# Nanobody mutants against a cupin type-2 domain-containing protein

The target was a cupin type-2 domain-containing protein from Alphaproteobacteria.

Target sequence: MIGIAEIAPNVSIGRHTHPGPESGYLIEGGFELLIDGEAPRMLKAGDSYKVPPRTVHDAKTGPEGAKVIATYVVEKGQPIASPAK

Starting nanobody, numbered sequentially rather than by an antibody scheme: QVQLVESGGGLVQAGGSLKVSCAASGRTSSNITLAWFRQAPGKEREFVSGITYNLVRVYADSVKGRFTISRDNTKNTVSLQMDSLKPEDTAVYYCAATPDNTFLLDGDPKDAYWGQGTQVTVSS

Modelled complex:
Amino acid sequence: MIGIAEIAPNVSIGRHTHPGPESGYLIEGGFELLIDGEAPRMLKAGDSYKVPPRTVHDAKTGPEGAKVIATYVVEKGQPIASPAK
Amino acid sequence: QVQLVESGGGLVQAGGSLKVSCAASGRTSSNITLAWFRQAPGKEREFVSGITYNLVRVYADSVKGRFTISRDNTKNTVSLQMDSLKPEDTAVYYCAATPDNTFLLDGDPKDAYWGQGTQVTVSS
Repeated sequence: MIGIAEIAPNVSIGRHTHPGPESGYLIEGGFELLIDGEAPRMLKAGDSYKVPPRTVHDAKTGPEGAKVIATYVVEKGQPIASPAK
Repeated sequence: QVQLVESGGGLVQAGGSLKVSCAASGRTSSNITLAWFRQAPGKEREFVSGITYNLVRVYADSVKGRFTISRDNTKNTVSLQMDSLKPEDTAVYYCAATPDNTFLLDGDPKDAYWGQGTQVTVSS
């Protein structure tokens, strides 16, 4: 599925997982990408990222928020995201 | 138990605008995701747009730039403002609620609560 996500300024989307891999590309704004087991990355417009399947991660936007084009590989009928601790 | 009631559907000419709304009531967690799906005759139900309680908005590529989702967490309502409507947007629009900020991509999500649907018809 290809979708456009618009994330408000100064928001943590919350720690979560996807059942399949995520590939994303920042169109506008930026966020801090927090993938468990990896150093934090600060992303801005023009940057891309990948998250492995079932890997806990979060994103925290700054004052500009973020607009992302994202591709998720998930089986039909499964949730795109699940909350994690 | 979550109860969902859609409103605002109707007939509109191509290029026009329409707003559909959905009220969620019952025993809801404050963390529910509210979403719009649609189903045209002879087609599978497809995701249109969703919004989390902390205002992460997602749009299917087919509606980006034309549709705007919003929610009022005080009233547990979600709205979809549909601009630049095309005949291909003709469908029954369903409101859905899923627990714990879970987005569902396509199809019939097993854990979602569904409304009865509202018809949107775009004439050429």

All structures and binding outcomes were computational predictions, and none was measured.

## 1. Arg57His/Tyr59Asn

In the starting binder, Arg57 and Tyr59 of CDR2 formed backbone hydrogen bonds with Glu6 and Ile4, respectively, on a target strand. By the score, the mutant was far inferior to the start, which remained the working design. No reliable pose emerged. Because the original bonds used main-chain atoms, the side chains may have mattered indirectly, by shaping this stretch of CDR2.

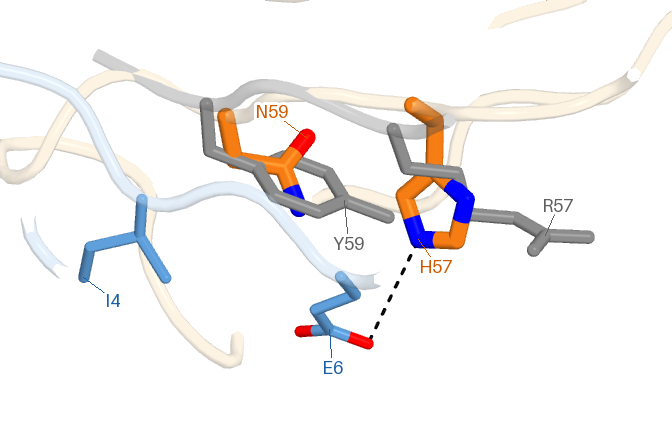
Arg57His/Tyr59Asn beside target Ile4 and Glu6, with old side chains gray, new ones orange and target residues blue. Throughout, dashed lines are the polar contacts of just the one model drawn; some don't hold up in repeat predictions, and the text doesn't count them.

## 2. Leu55Phe/Asp100Met

Binder Leu55 in CDR2 grazed target Glu6, Ile7 and Ala8, while Asp100 in CDR3 rested against target Pro83. The pair proved inferior by the score and was dropped. Its placement on the target was uncertain, so there was no evidence that either hydrophobic replacement found useful packing.

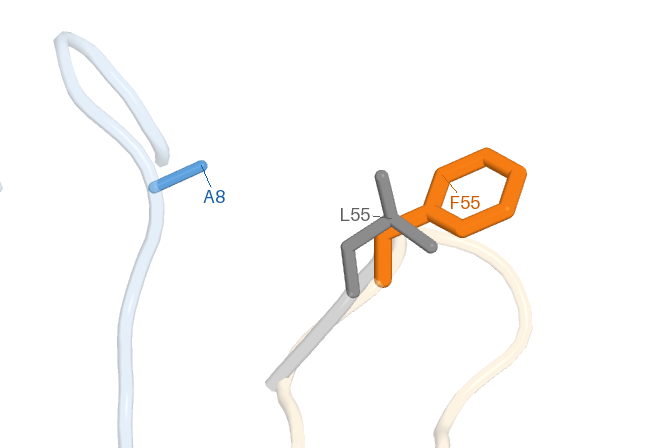
Leu55Phe near target Ala8.

## 3. Arg57Ile/Asp100Tyr

These mutations removed charged binder side chains at Arg57, whose backbone paired with target Glu6, and Asp100, which met target Pro83. The score placed the mutant below the working design, and its binding mode was unresolved. An aromatic ring may have been too bulky at position 100, although its effect could not be separated from that of isoleucine.

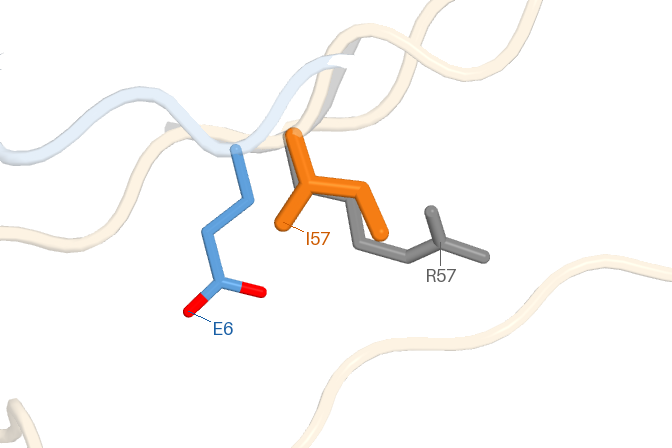
Arg57Ile beside target Glu6.

## 4. Val56Asp/Thr102Arg

Val56 in CDR2 lay against target Ile7 and Ile13, and Thr102 in CDR3 skimmed target Pro79, Ala81, Ser82 and Pro83. This mutant was markedly inferior by the score and was discarded. No dependable complex was predicted. Burying a carboxylate against isoleucines would be costly, making Val56Asp a plausible cause, though the large arginine could also have interfered.

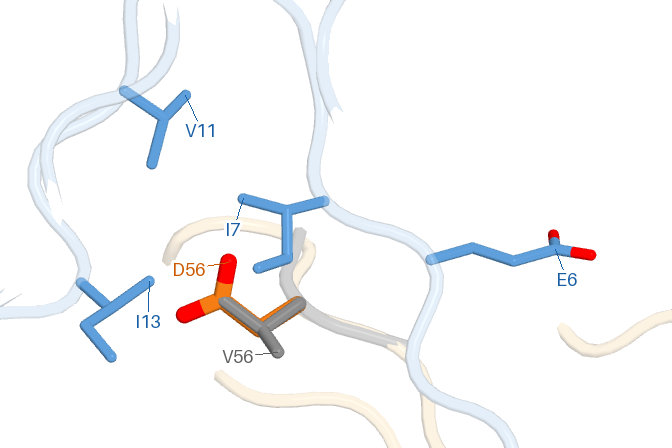
Val56Asp, laid onto the working design's pose, with target Glu6, Ile7, Val11 and Ile13.

## 5. Tyr59Arg/Asp100His

Binder Tyr59 was bonded through its backbone to target Ile4, and binder Asp100 contacted target Pro83. Replacing them gave a mutant inferior by the score, leaving the working design unchanged. The mutations made the binder more positive, but without a trustworthy pose the decline could not be traced to a contact.

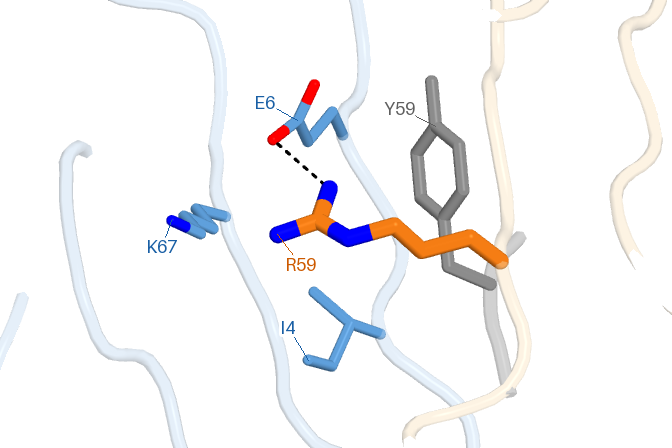
Tyr59Arg with target Ile4, Glu6 and Lys67.

## 6. Leu55Ile/Val56His

Within CDR2, Leu55 only brushed target Glu6 to Ala8, whereas Val56 packed against target Ile7 and Ile13. The result was far inferior by the score and was not retained. The binder could not be placed with confidence. As in mutant 4, a polar residue had replaced Val56, suggesting that the target's isoleucines favored a compact, nonpolar partner.

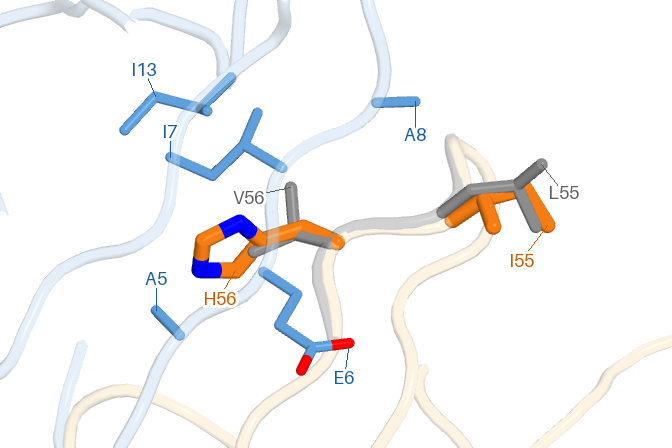
Leu55Ile/Val56His, superimposed on the working design's pose, with target Ala5 to Ala8 and Ile13.

## 7. Leu55Tyr/Leu105Phe

Aromatic residues replaced binder Leu55, at the fringe of target Glu6 to Ala8, and CDR3 Leu105, which touched target Met1, Val74 and Ile80. By the score, the mutant was comparable to the working design, which was kept.

Tyr55 remained peripheral, and Phe105 packed against Ile80 alone. Binder Lys64 also came near the like-charged target Lys67. The rings appeared to be tolerated together without offering a net benefit.

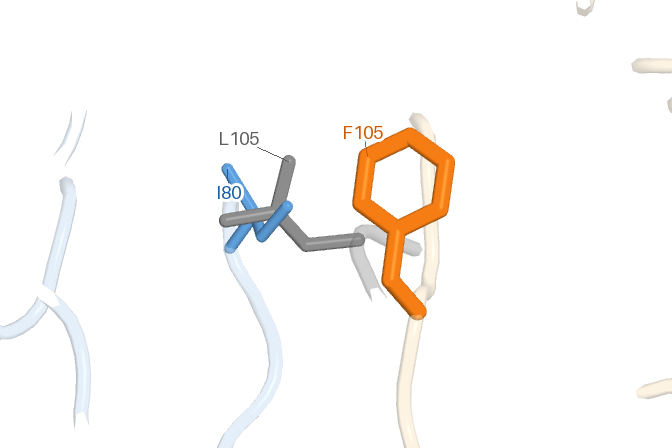
Leu105Phe with target Ile80, the earlier binder laid onto the new pose.

## 8. Arg57Leu/Val58Leu

Binder Arg57 paired with the backbone of target Glu6, and its CDR2 neighbor Val58 contacted target Ala5. The mutant was superior by the score and became the working design.

Leu57 preserved the backbone bond and also packed against Glu6, while Leu58 reached target Gly3 as well as Ala5. The longer side chain at position 58 probably covered these small strand residues more fully than valine had, although neither mutation was tested alone.

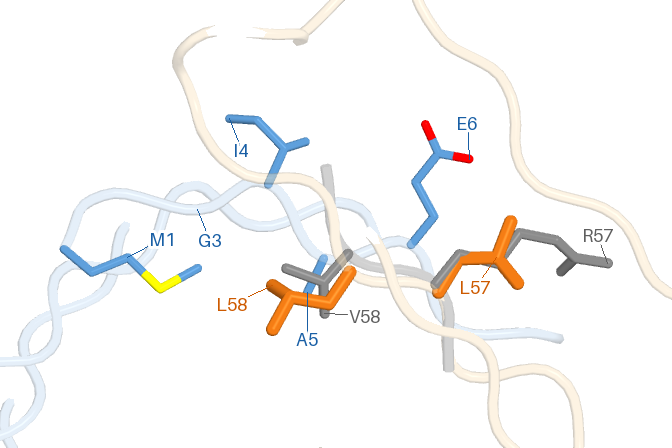
Arg57Leu/Val58Leu with target Met1 and Gly3 to Glu6.

## 9. Tyr59Gln/Asp100Thr

Neutral polar residues replaced binder Tyr59, the backbone partner of target Ile4, and Asp100, which leaned on target Pro83. Relative to the new working design, this mutant was inferior by the score and was set aside. Gln59 kept the hydrogen bond and Thr100 kept the proline contact, so the contacts did not explain the decline.

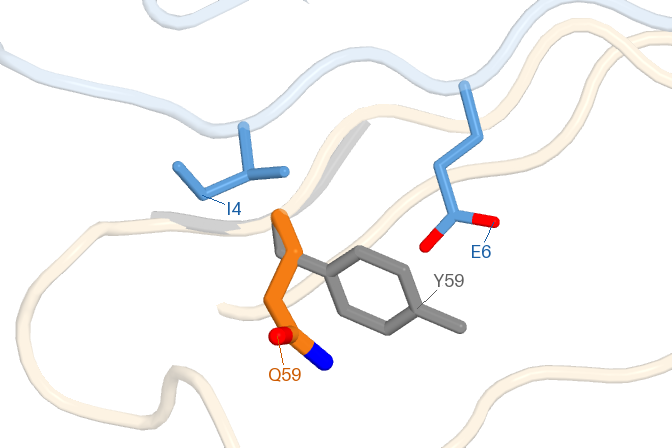
Tyr59Gln beside target Ile4 and Glu6.

## 10. Leu57Lys/Lys110Asp

Binder Leu57 engaged target Glu6 through backbone bonding and packing, whereas Lys110 in CDR3 had no persistent target contact. Superior by the score, this mutant was adopted as the working design.

Lys57 retained the backbone bond but not the packing, and Asp110 made no steady contact either. Lysine may have complemented the negative Glu6, but no salt bridge was seen, and an indirect effect of the charge reversal at position 110 was also possible.

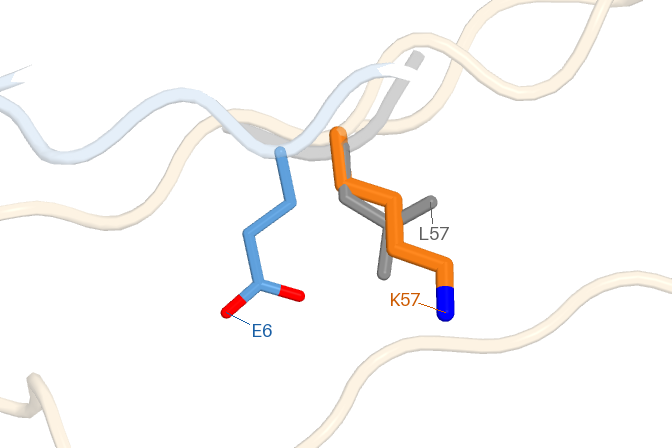
Leu57Lys next to target Glu6.

## 11. Leu55Phe/Leu58Ile

In the working design, Leu55 lightly touched target Glu6 to Ala8, and Leu58 now spanned target Met1, Gly3 and Ala5. The mutations gave an inferior score and were not carried forward.

Phe55 stayed marginal, and Ile58 reached only Ala5. In CDR3, Asp100 lost its packing with target Pro83, as did Leu105 with target Val74. Isoleucine matches leucine in size but branches nearer the backbone, suggesting that shape mattered at position 58.

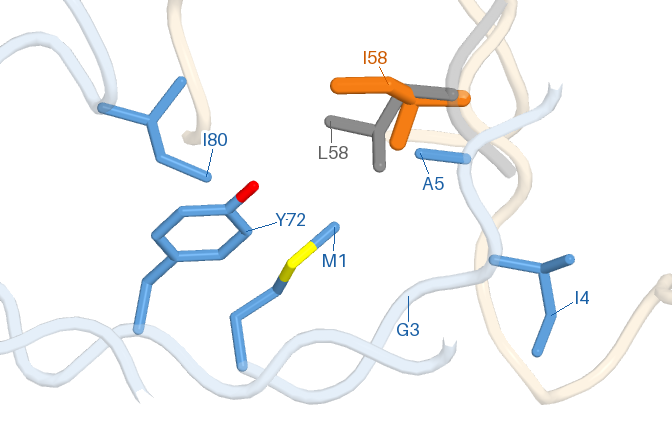
Leu58Ile among target Met1, Gly3, Ala5, Tyr72 and Ile80.

## 12. Lys57Arg/Tyr59Asn

Binder Lys57 bonded to the backbone of target Glu6, while Tyr59 bonded to target Ile4 and by now also lay against Glu6. The mutant was inferior by the score and was rejected. The backbone pairing survived, but Asn59 did not pack against Glu6. Asparagine's low preference for extended strands may have contributed, as may the return to arginine.

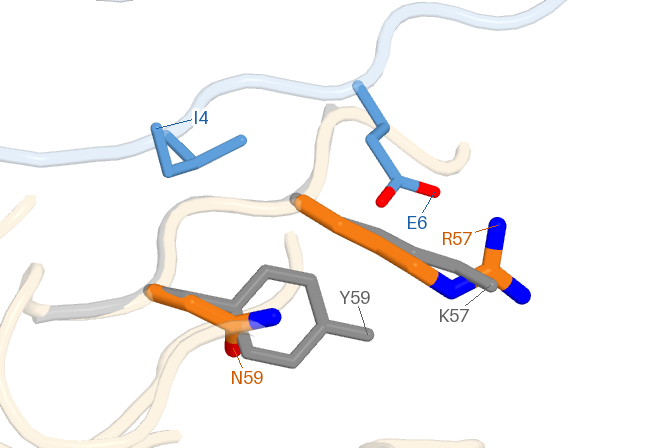
Lys57Arg/Tyr59Asn with target Ile4 and Glu6.

## 13. Leu58Thr/Tyr59Asn

Smaller polar residues replaced binder Leu58, which covered target Met1, Gly3 and Ala5, and Tyr59, which met target Ile4 and Glu6. By the score, the combination was far inferior to the working design, and it yielded no credible pose. The drop exceeded that of mutant 12, which shared Tyr59Asn, pointing to an added cost from losing the hydrophobic leucine.

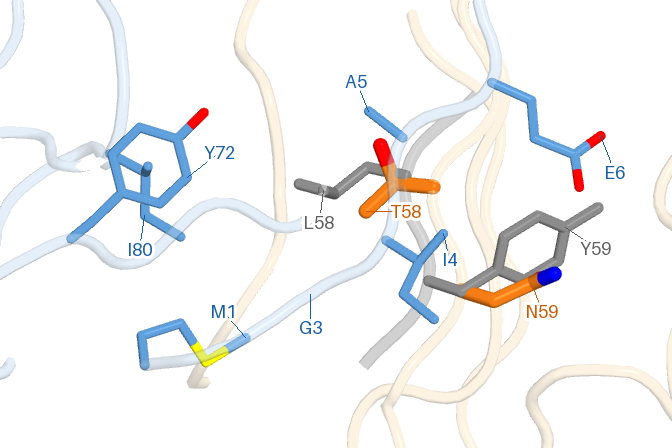
Leu58Thr/Tyr59Asn with target Met1, Gly3 to Glu6, Tyr72 and Ile80.

## 14. Tyr59Leu/Asp111Tyr

Binder Tyr59 engaged target Ile4 and Glu6, while Asp111 in CDR3 had no stable partner on the target. The mutant was greatly inferior by the score and was not kept.

Leu59 maintained the backbone bond, and Lys57 gained packing against Glu6. However, binder Phe103 lost its backbone bond to target Ile80, and binder Leu105 and Asp106 lost packing with target Val74 and Lys76, respectively. These losses suggested a displaced CDR3, possibly caused by the new tyrosine within that loop.

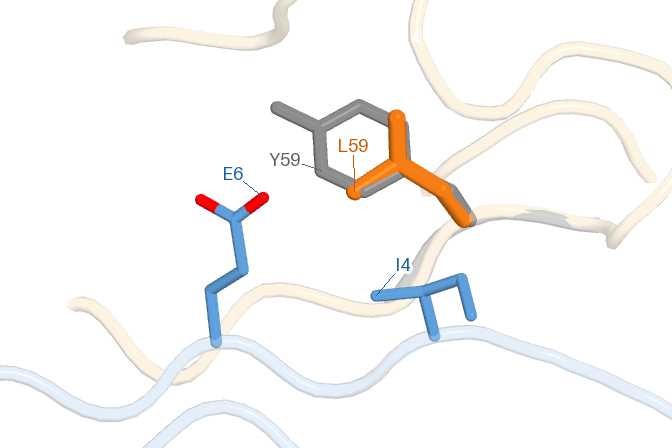
Tyr59Leu near target Ile4 and Glu6.

## 15. Leu58Val/Asp100Gly

This mutant shortened binder Leu58, over target Met1, Gly3 and Ala5, and removed the Asp100 side chain beside target Pro83. It was far inferior by the score, and the working design stood.

Val58 touched only Ala5, and Gly100 had no lasting contact. Binder Phe103 lost its bonding and packing with target Ile80, and binder Leu104 left target Pro79. Reduced reach at position 58 and a more flexible CDR3 may both have contributed.

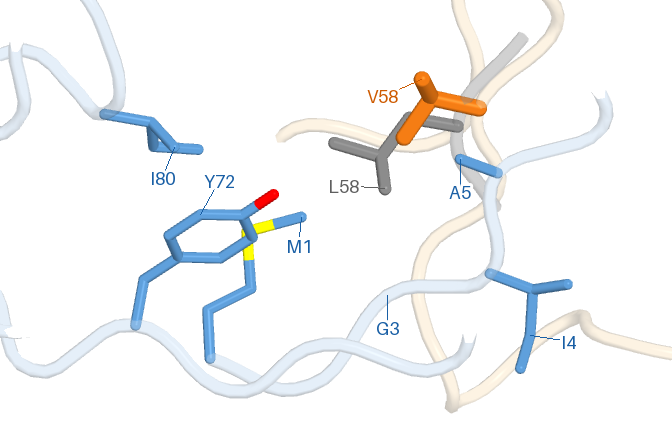
Leu58Val with target Met1, Gly3, Ala5, Tyr72 and Ile80.

## 16. Leu58Gln/Asp108Gly

Binder Leu58 sat against target Met1, Gly3 and Ala5, whereas Asp108 in CDR3 lacked a steady contact. The score showed the mutant to be substantially inferior, and it was dropped.

Gln58 retained only Ala5, and Gly108 grazed target Gly77. Binder Thr102 gained packing with target Ala81, but Phe103 lost packing with target Ile80, and Asp106 lost its hydrogen bond to the Gly77 backbone. An amide probably suited the nonpolar patch poorly, while glycine may have loosened CDR3.

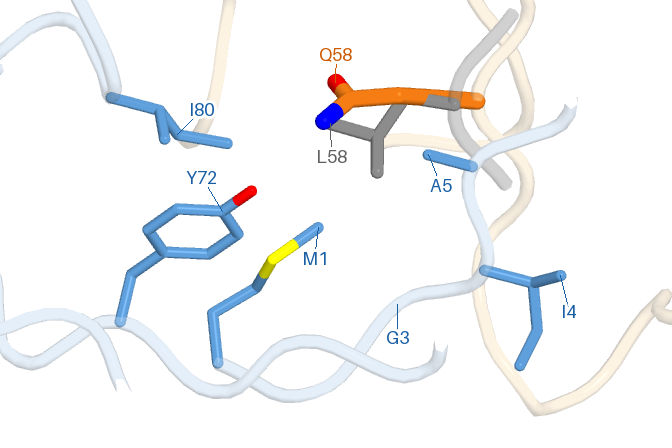
Leu58Gln near target Met1, Gly3, Ala5, Tyr72 and Ile80.

## 17. Leu58Gly/Phe103Leu

Binder Leu58 contacted target Met1, Gly3 and Ala5, and Phe103 in CDR3 held target Ile80 through backbone bonding and packing. Far inferior by the score, the mutant was discarded. No convincing pose was obtained. Removing the side chain at position 58 probably left a gap, though loss of the aromatic ring may have added to the effect.

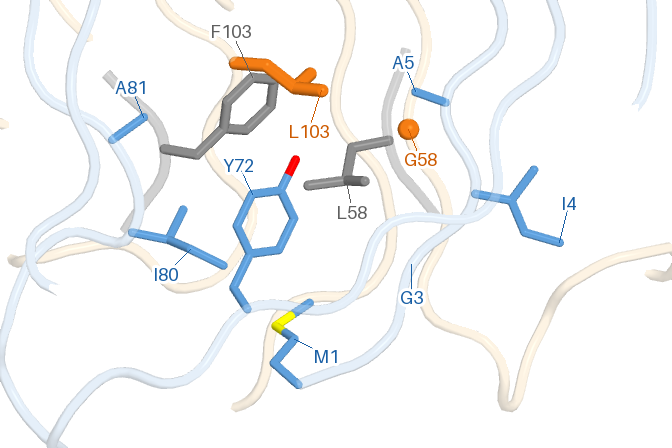
Leu58Gly/Phe103Leu with target Met1, Gly3, Ala5, Ile80 and Ala81.

## 18. Tyr59Ala/Leu105Asn

Binder Tyr59 bonded to target Ile4 and rested on Glu6, while Leu105 contacted target Met1, Val74 and Ile80. This mutant was superior by the score and became the working design.

Ala59 kept the backbone bond without the Glu6 packing, and Asn105 retained Val74 and Ile80 but not Met1. Binder Phe47 and Leu58 gained packing with target Ile80, and Phe103 with target Ala81, although Leu104 lost target Pro79. Reduced bulk may have let the surfaces settle closer together. The tyrosine ring was dispensable in this combination, but neither mutation could be credited separately.

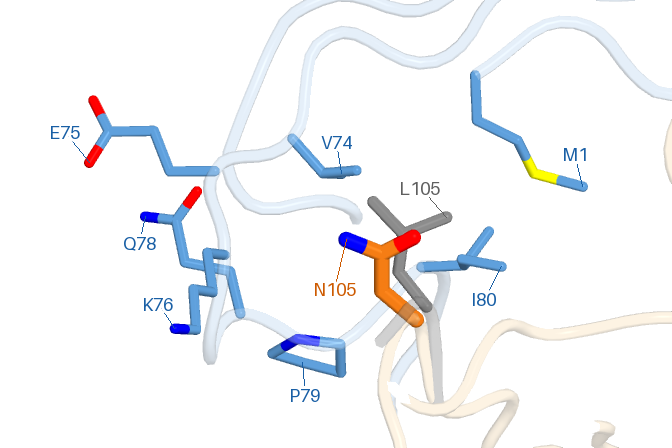
Leu105Asn with target Met1, Val74, Lys76, Pro79 and Ile80.

## Final design and target preferences

The best design was mutant 18: QVQLVESGGGLVQAGGSLKVSCAASGRTSSNITLAWFRQAPGKEREFVSGITYNLVKLAADSVKGRFTISRDNTKNTVSLQMDSLKPEDTAVYYCAATPDNTFLNDGDPDDAYWGQGTQVTVSS

It carried Arg57Lys/Val58Leu/Tyr59Ala/Leu105Asn/Lys110Asp and was far superior to the start by the score. Its interface was predicted with moderate confidence.

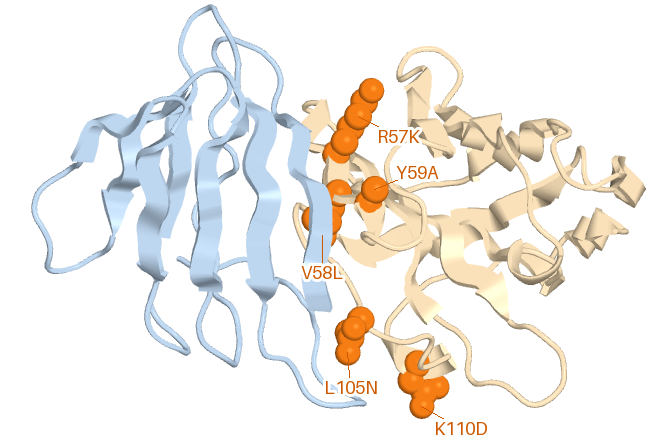
The final complex, with the target pale blue, the binder pale orange and side chains differing from the start as orange spheres.

The predictions favored backbone pairing along the target's N-terminal strand, with binder Lys57, Ala59 and Asp61 opposite Glu6, Ile4 and Ile2. Nonpolar side chains accompanied this pairing: Val56 against target Ile7 and Ile13, and Leu58 against target Met1, Gly3, Ala5 and Ile80. Binder Phe47, Phe103 and Asn105 also gathered around Ile80. Polar support came from a salt bridge between binder Glu44 and target Lys76, and from binder Asn54, Asn101 and Asp106, which bonded to the target backbone at Ser12, Ile13 and Gly77.

Because mutations always came in pairs, preferences at single positions remained inferences. The predictions favored valine at 56, lysine or leucine at 57, leucine at 58, aspartate at 100, phenylalanine at 103, and alanine at 59 together with asparagine at 105. They disfavored polar residues at 56, shorter, β-branched or polar residues at 58, and changes that drew CDR3 away from target Ile80.